# Redesigning a nanobody against a cupin domain-containing protein

The target, a cupin domain-containing protein from Pseudomonadota: MEMSEEAAELGPIATKVLYEDDDIRIWDQRLEPGQLLPPHKHECDYLLCDVSGDLIEAESLPGNEGEFEGRIELNVRRGNAILVRKGGVEQARNIGKQPFRAILIEYKD

The starting nanobody, numbered sequentially along its chain: EVQLVESGGGLVQTGDSLRLSCAASGSILSDNNVAWFRQAPGKQRELVARVGIRDTLTYADFAKVRFTISRDTAKQTVYLQMSSLRPEDTAVYYCAVNEYLRTYWGQGTQVTVSS

Backbone model:
């Protein structure tokens, strides 16, 4: 008896595109306290640049090929930037008390 | 480099208690998410317990009453205290540390609970 697997329905990786050319795509990410960024997949390596906020919870989902696994808390540190390798299938929630804002820069190659 | 070494596993009887330890290199257990996962044969690896970066504790439903996670940043060690062990707890138990968006894994320690 075959069992069907429920695949996560995937949405955008962030809120809106701010800039795009042949090499990069830059996103604005905004989450109010308690707001969920629904399941999404990172098809590109990207820089994650924190602008403001408090605390984010990220959770890896089935199909994840990214560098982190599990459900983890991330301090939002203004001006912090980190390169994240592609392959992550995840969701995230602002579990802090302040609005979260970040800039994501995807490398299309 | 990051090293995580689990210990404390073994063969025990139903109802027994067991404490797992995970020794970490450097100071990686400070200010990072730390967790125990387990994987039984033929099953996907699953979270057992986590200590978040602000010391928030999270437990899987099967662990909420019977297991306790703790960390000792001075010794750079994380523990999993398991009580009232059952055959279904048989698995390889892994220590994991999330240095921001990167997970480091230990080699695992086998826990076998006989009837």

All structures and effects on binding here were predicted by computer rather than measured.

## Isoleucine 53 to phenylalanine, asparagine 98 to lysine

Together, these swaps were expected to hurt binding badly. Ile53 in CDR2 had rested against the target's Leu55, Glu73, Leu74 and Asn75, and Asn98 in CDR3 against its Ile72. The new design had no reliable pose. Either larger side chain may have crowded the interface, and the starting sequence remained the working design.

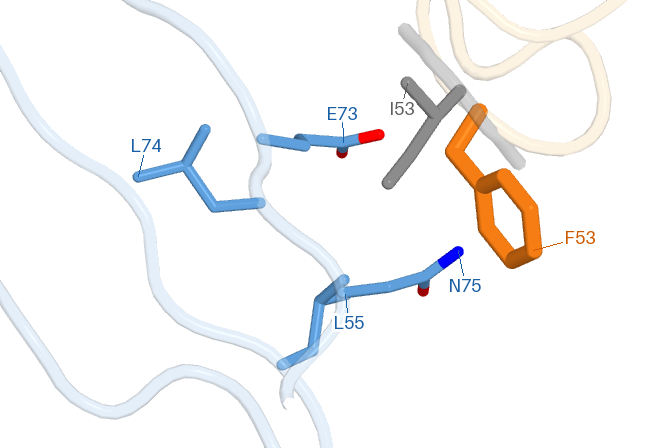
Isoleucine 53 to phenylalanine, overlaid on the earlier pose, with the old side chain gray, the new one orange and target residues Leu55, Glu73, Leu74 and Asn75 blue. Here and below, any dashes link polar atoms that lie close in one sampled model; a bond that most other predictions lack is treated as absent in the text.

## Glycine 52 to serine, asparagine 98 to arginine

This pair was also expected to hurt severely, and was dropped. Gly52 in CDR2 had only grazed the target's Glu73, and the altered nanobody could not be placed with confidence. A long, charged residue at 98 may sit poorly against the target's hydrophobic Ile72, though neither design tested that alone.

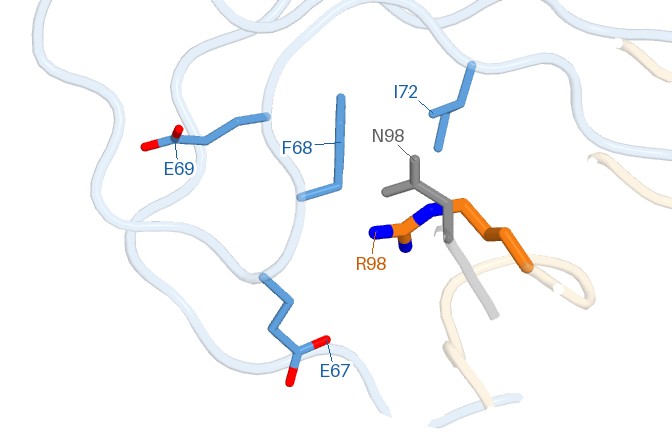
Asparagine 98 to arginine near target residues Glu67, Phe68, Glu69 and Ile72.

## Threonine 58 to aspartate, leucine 101 to phenylalanine

These swaps were expected to help, and became the working design. In CDR2, Asp58 formed a salt bridge with the target's Arg71, which threonine had hardly reached. In CDR3, Phe101 kept leucine's contacts with the target's Phe68 and Leu74 and added Leu48, Ile72 and Val84. Charge pairing and fuller coverage of a hydrophobic patch could both have contributed.

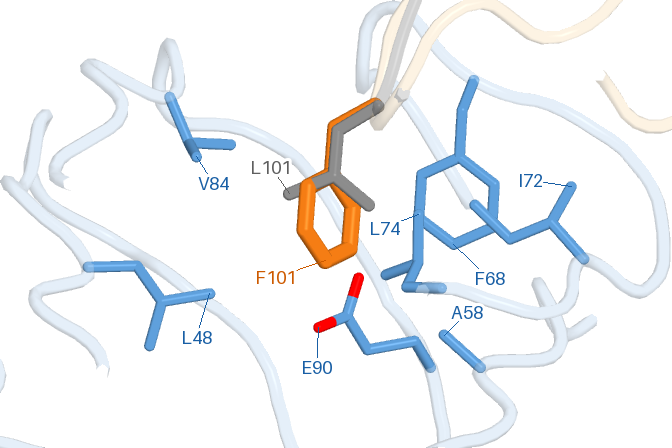
Leucine 101 to phenylalanine among target residues including Leu48, Phe68, Ile72, Leu74 and Val84.

## Arginine 50 to histidine, glycine 52 to proline

Binding was expected to suffer greatly from this CDR2 pair, which was discarded. His50 kept arginine's hydrogen bond to the backbone of the target's Arg71, and Pro52 pressed against its Glu73. However, the nanobody's Arg54 lost its salt bridge and hydrogen bond to the target's Asp54. Rigid proline may have reshaped the loop.

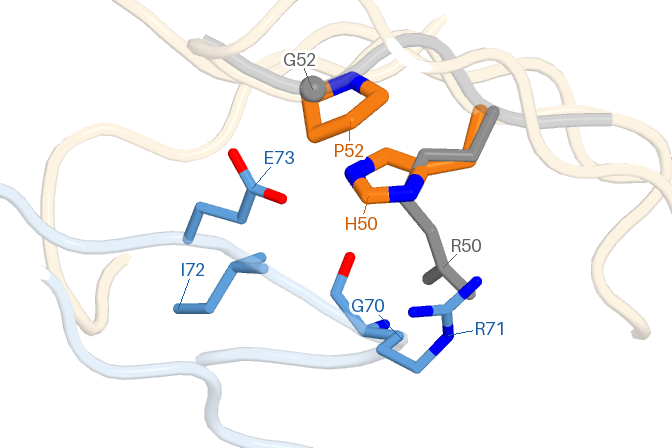
Arginine 50 to histidine and glycine 52 to proline beside target residues Gly70 through Glu73.

## Arginine 50 to asparagine

This single swap was expected to help and was carried forward. Arg50 had put its positive charge next to the target's Arg71. Neutral Asn50 kept the hydrogen bond to that residue's backbone, presumably without the repulsion. The nanobody's framework residue Phe37 also gained contact with the target's Glu69, and Phe101 reached its Ala58.

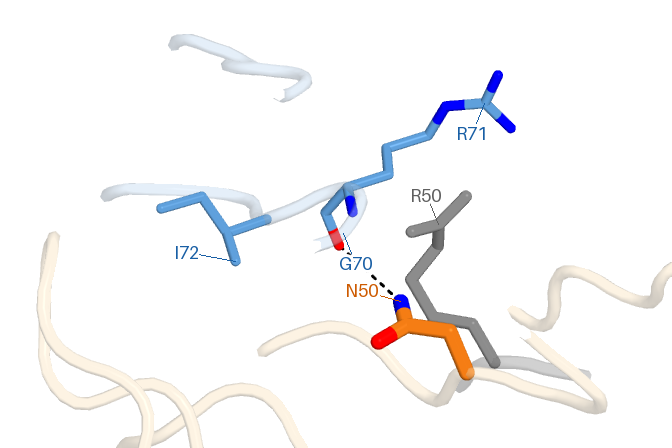
Arginine 50 to asparagine near the target's Gly70, Arg71 and Ile72.

## Glycine 52 to leucine, arginine 54 to threonine

The combination was expected to hurt, so the working design stood. Leu52 lay against the target's Arg71 and Glu73, and Thr54 hydrogen-bonded to Glu73. But arginine's links to the target's Asp54, Leu55 and Asn75 disappeared, as did Ile53's contact with Leu55. New contacts, including some from the nanobody's Tyr100, apparently did not compensate.

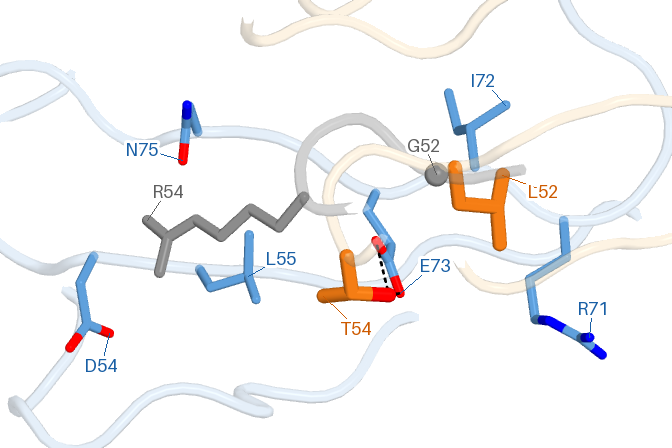
Glycine 52 to leucine and arginine 54 to threonine with target residues including Asp54, Leu55, Arg71, Glu73 and Asn75.

## Threonine 56 to arginine, tyrosine 100 to phenylalanine

Here the swaps were expected to help, and both joined the working design. In CDR2, Thr56 had hydrogen-bonded to the target's Glu73, whereas the longer, positive Arg56 formed salt bridges with both Glu57 and Glu73. In CDR3, Phe100 gave up tyrosine's hydrogen bond to the target's Asn80 but stayed against Leu74 and Ile82. The salt bridges were a plausible source of the gain, though neither swap was tried separately.

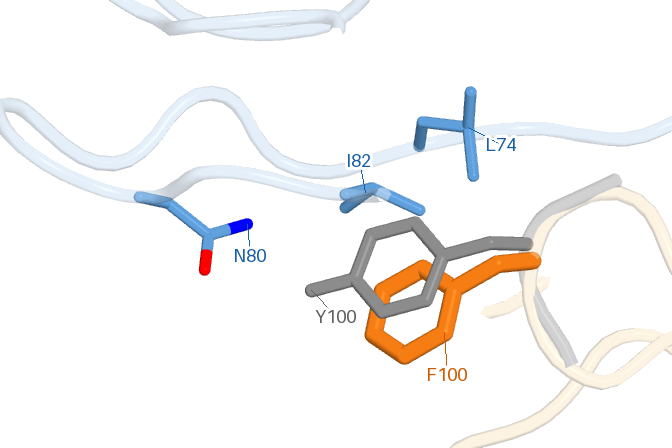
Tyrosine 100 to phenylalanine beside the target's Leu74, Asn80 and Ile82.

## Aspartate 58 to asparagine

Removing this charge was expected to make no real difference, and Asp58 stayed. In the working design's model, it touched the target's Arg71 without a salt bridge and lay near the like-charged Glu57. Asparagine kept the contact, so attraction and repulsion may have roughly cancelled here.

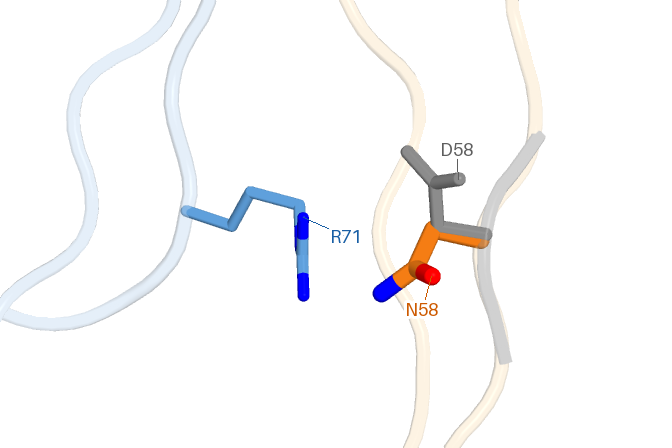
Aspartate 58 to asparagine next to the target's Arg71.

## Arginine 54 to tryptophan

Tryptophan was expected to hurt binding substantially and was not kept. It still touched the target's Leu55 and hydrogen-bonded to Asn75, but lost both bonds to Asp54. The nanobody's Arg56 also lost both its salt bridges, suggesting that the bulky ring disturbed its neighbors in CDR2.

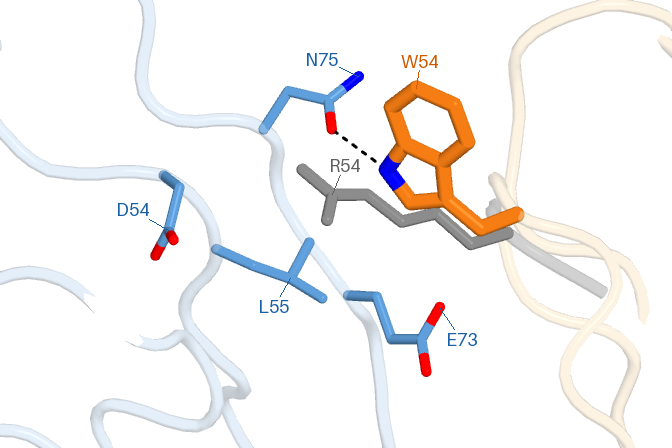
Arginine 54 to tryptophan among target residues Asp54, Leu55, Glu73 and Asn75.

## Glycine 52 to serine

On its own, this swap was expected to hurt, and glycine remained. Ser52 gained a hydrogen bond to the target's Glu73, but neighboring Ile53 lost its own backbone bond to Glu73 and its contact with Leu55. The new bond may have come at the cost of a well-seated loop.

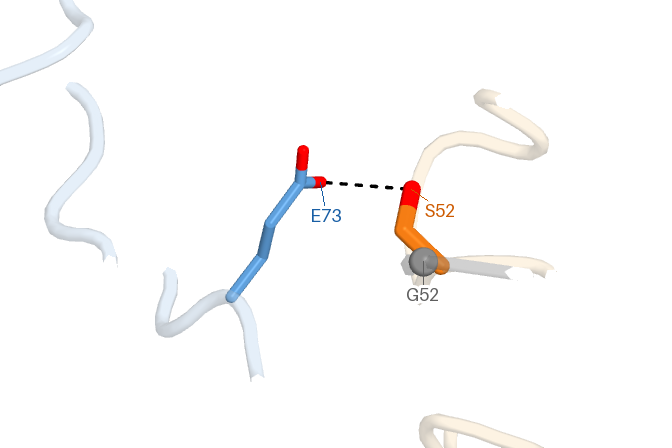
Glycine 52 to serine beside the target's Glu73.

## Asparagine 50 to arginine, threonine 103 to methionine

This design was expected to hurt binding considerably and was set aside. Arg50 restored the like-charge encounter with the target's Arg71. In CDR3, Met103 lay against the target's Phe68 and Glu69 but lost threonine's hydrogen bonds to the Glu67 and Glu69 backbones, while Phe101 lost its backbone bond to Phe68. The earlier single swap at 50 suggested that arginine bore part of the blame.

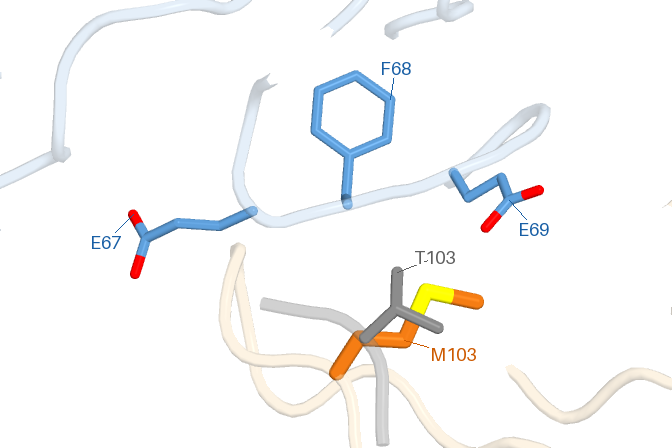
Threonine 103 to methionine along the target's Glu67, Phe68 and Glu69.

## Arginine 54 to isoleucine

Isoleucine was expected to hurt, leaving the working design unchanged. It kept contact with the target's Leu55 and made a backbone hydrogen bond to Glu73, but its hydrocarbon side chain could not bond to Asp54 or Asn75. Like threonine and tryptophan, it lacked the positive charge that Asp54 seemed to favor.

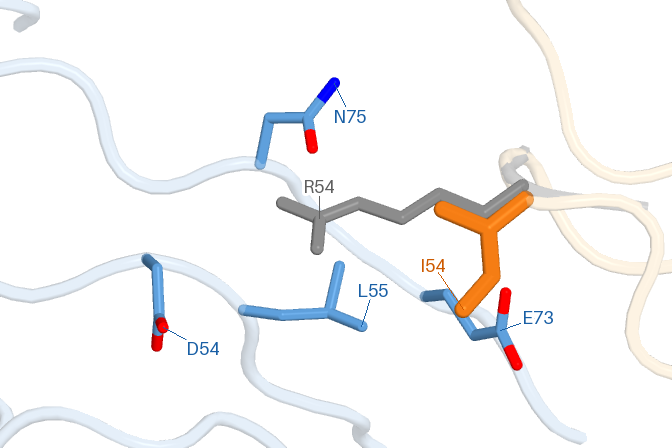
Arginine 54 to isoleucine near target residues Asp54, Leu55, Glu73 and Asn75.

## Glycine 52 to tyrosine, threonine 103 to glutamine

This pairing was expected to help and became the working design. Tyr52 spread across the target's Arg71, Ile72 and Glu73, a strand that glycine had scarcely touched. Gln103 leaned on the target's Phe68 and kept the hydrogen bond to Glu69's backbone. The added packing may have outweighed the loss of hydrogen bonds from nanobody positions 53, 98, 101 and 103, though the credit could not be divided between the swaps.

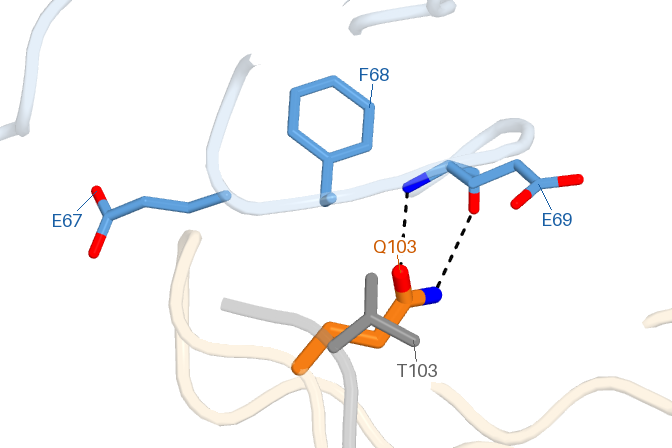
Threonine 103 to glutamine beside target residues Glu67, Phe68 and Glu69.

## Tyrosine 52 to arginine, arginine 56 to tyrosine

Exchanging these residues was expected to hurt sharply, and the design was dropped. No dependable pose emerged. The exchange removed the arginine that bridged the target's Glu57 and Glu73, and put a positive charge where tyrosine had rested on its Arg71. Either could have been costly.

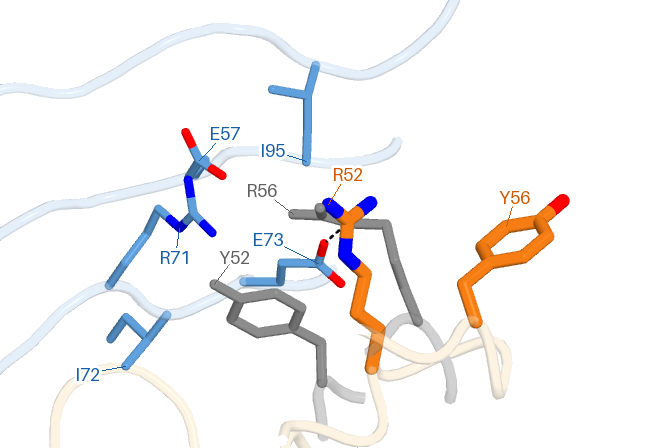
Tyrosine 52 to arginine and arginine 56 to tyrosine with target residues including Glu57, Arg71, Ile72 and Glu73.

## Tyrosine 52 to histidine, phenylalanine 101 to leucine

These smaller residues were expected to hurt and were not adopted. His52 still met the target's Ile72 and Glu73 but no longer reached Arg71. Leu101 held on to its Phe68, Leu74 and Val84 but lost Leu48. Reduced coverage at either site could explain the decline.

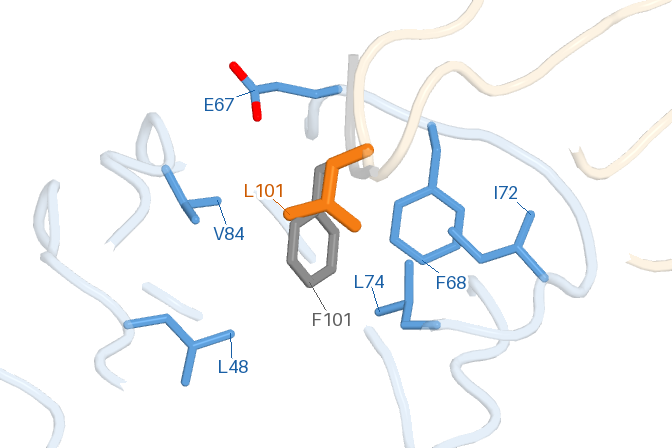
Phenylalanine 101 to leucine among target residues including Leu48, Phe68, Leu74 and Val84.

## Asparagine 33 to glycine, tyrosine 52 to phenylalanine

Binding was expected to suffer with these swaps, so neither was kept. Asn33 in CDR1 had touched the target's Ile72 and Glu73 and hydrogen-bonded to Glu73's backbone, whereas glycine made no lasting contact. The nanobody's Ile53 and Phe37 also lost contacts. Phe52 touched the same residues as tyrosine, making glycine the likelier cause.

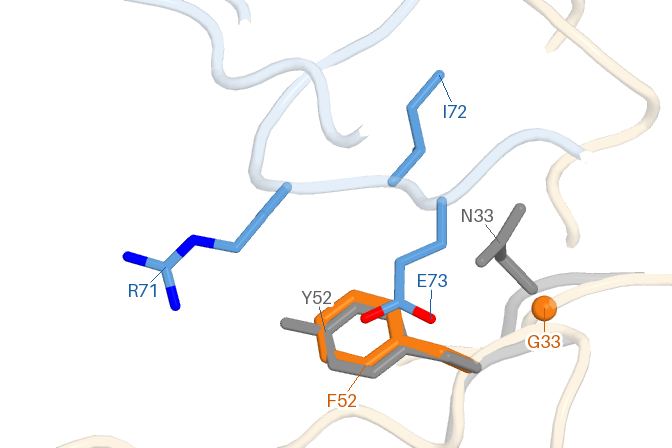
Asparagine 33 to glycine and tyrosine 52 to phenylalanine along the target's Arg71, Ile72 and Glu73.

## Asparagine 33 to leucine, phenylalanine 101 to isoleucine

The two swaps were expected to hurt binding a great deal, and were discarded. Without a trustworthy pose, there were no new contacts to explain why. Leucine's side chain could not supply Asn33's hydrogen bond, and branched isoleucine may have fitted the target's hydrophobic patch less well than a flat ring.

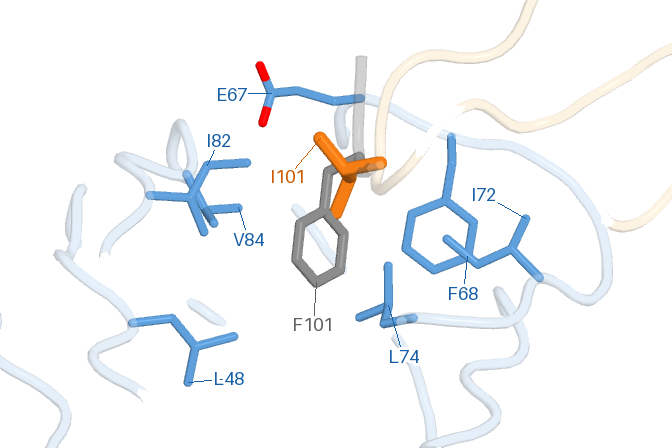
Phenylalanine 101 to isoleucine near target residues including Leu48, Phe68, Leu74 and Val84.

## What this target wants from a binder

The best design was the one that introduced Tyr52 and Gln103, while carrying forward Asn50, Arg56, Asp58, Phe100 and Phe101. It had a confidently modelled interface and was expected to bind far better than the starting nanobody.

Its sequence: EVQLVESGGGLVQTGDSLRLSCAASGSILSDNNVAWFRQAPGKQRELVANVYIRDRLDYADFAKVRFTISRDTAKQTVYLQMSSLRPEDTAVYYCAVNEFFRQYWGQGTQVTVSS

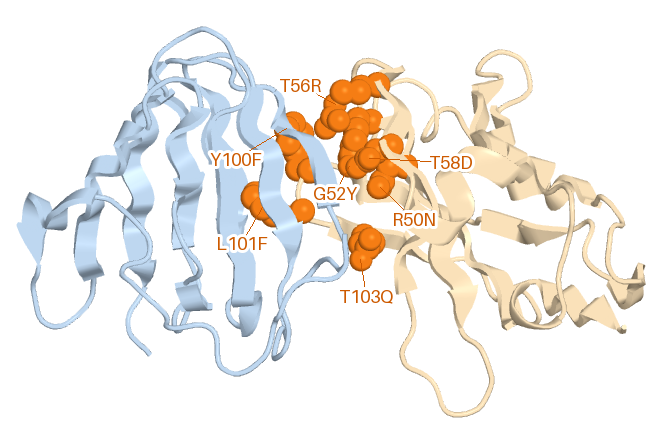
The final complex, with the target pale blue, the nanobody pale orange and side chains changed from the start as orange spheres.

The predictions favored pairing hydrophobic coverage with well-placed charges. In CDR3, that meant phenylalanine at 101 against the target's Leu48, Phe68, Leu74 and Val84, with another aromatic ring at 100 on Leu74 and Ile82. In CDR2, it meant arginine at 54 for the target's Asp54, arginine at 56 for Glu57 and Glu73, and a neutral asparagine at 50 near Arg71. Position 58 accepted aspartate or asparagine.

The favored design also covered the target's strand from Arg71 to Asn75 with Tyr52, Ile53 and the small, polar Asn33 and Asn98. Gln103 and the framework's Phe37, Arg45 and Trp105 met the adjoining target loop around Glu69.

Single swaps argued most clearly against replacing Arg54, placing arginine at 50 or putting serine at 52. Paired swaps gave less certain warnings against long, positive residues at 98, proline at 52, replacing Asn33 and shrinking Phe101.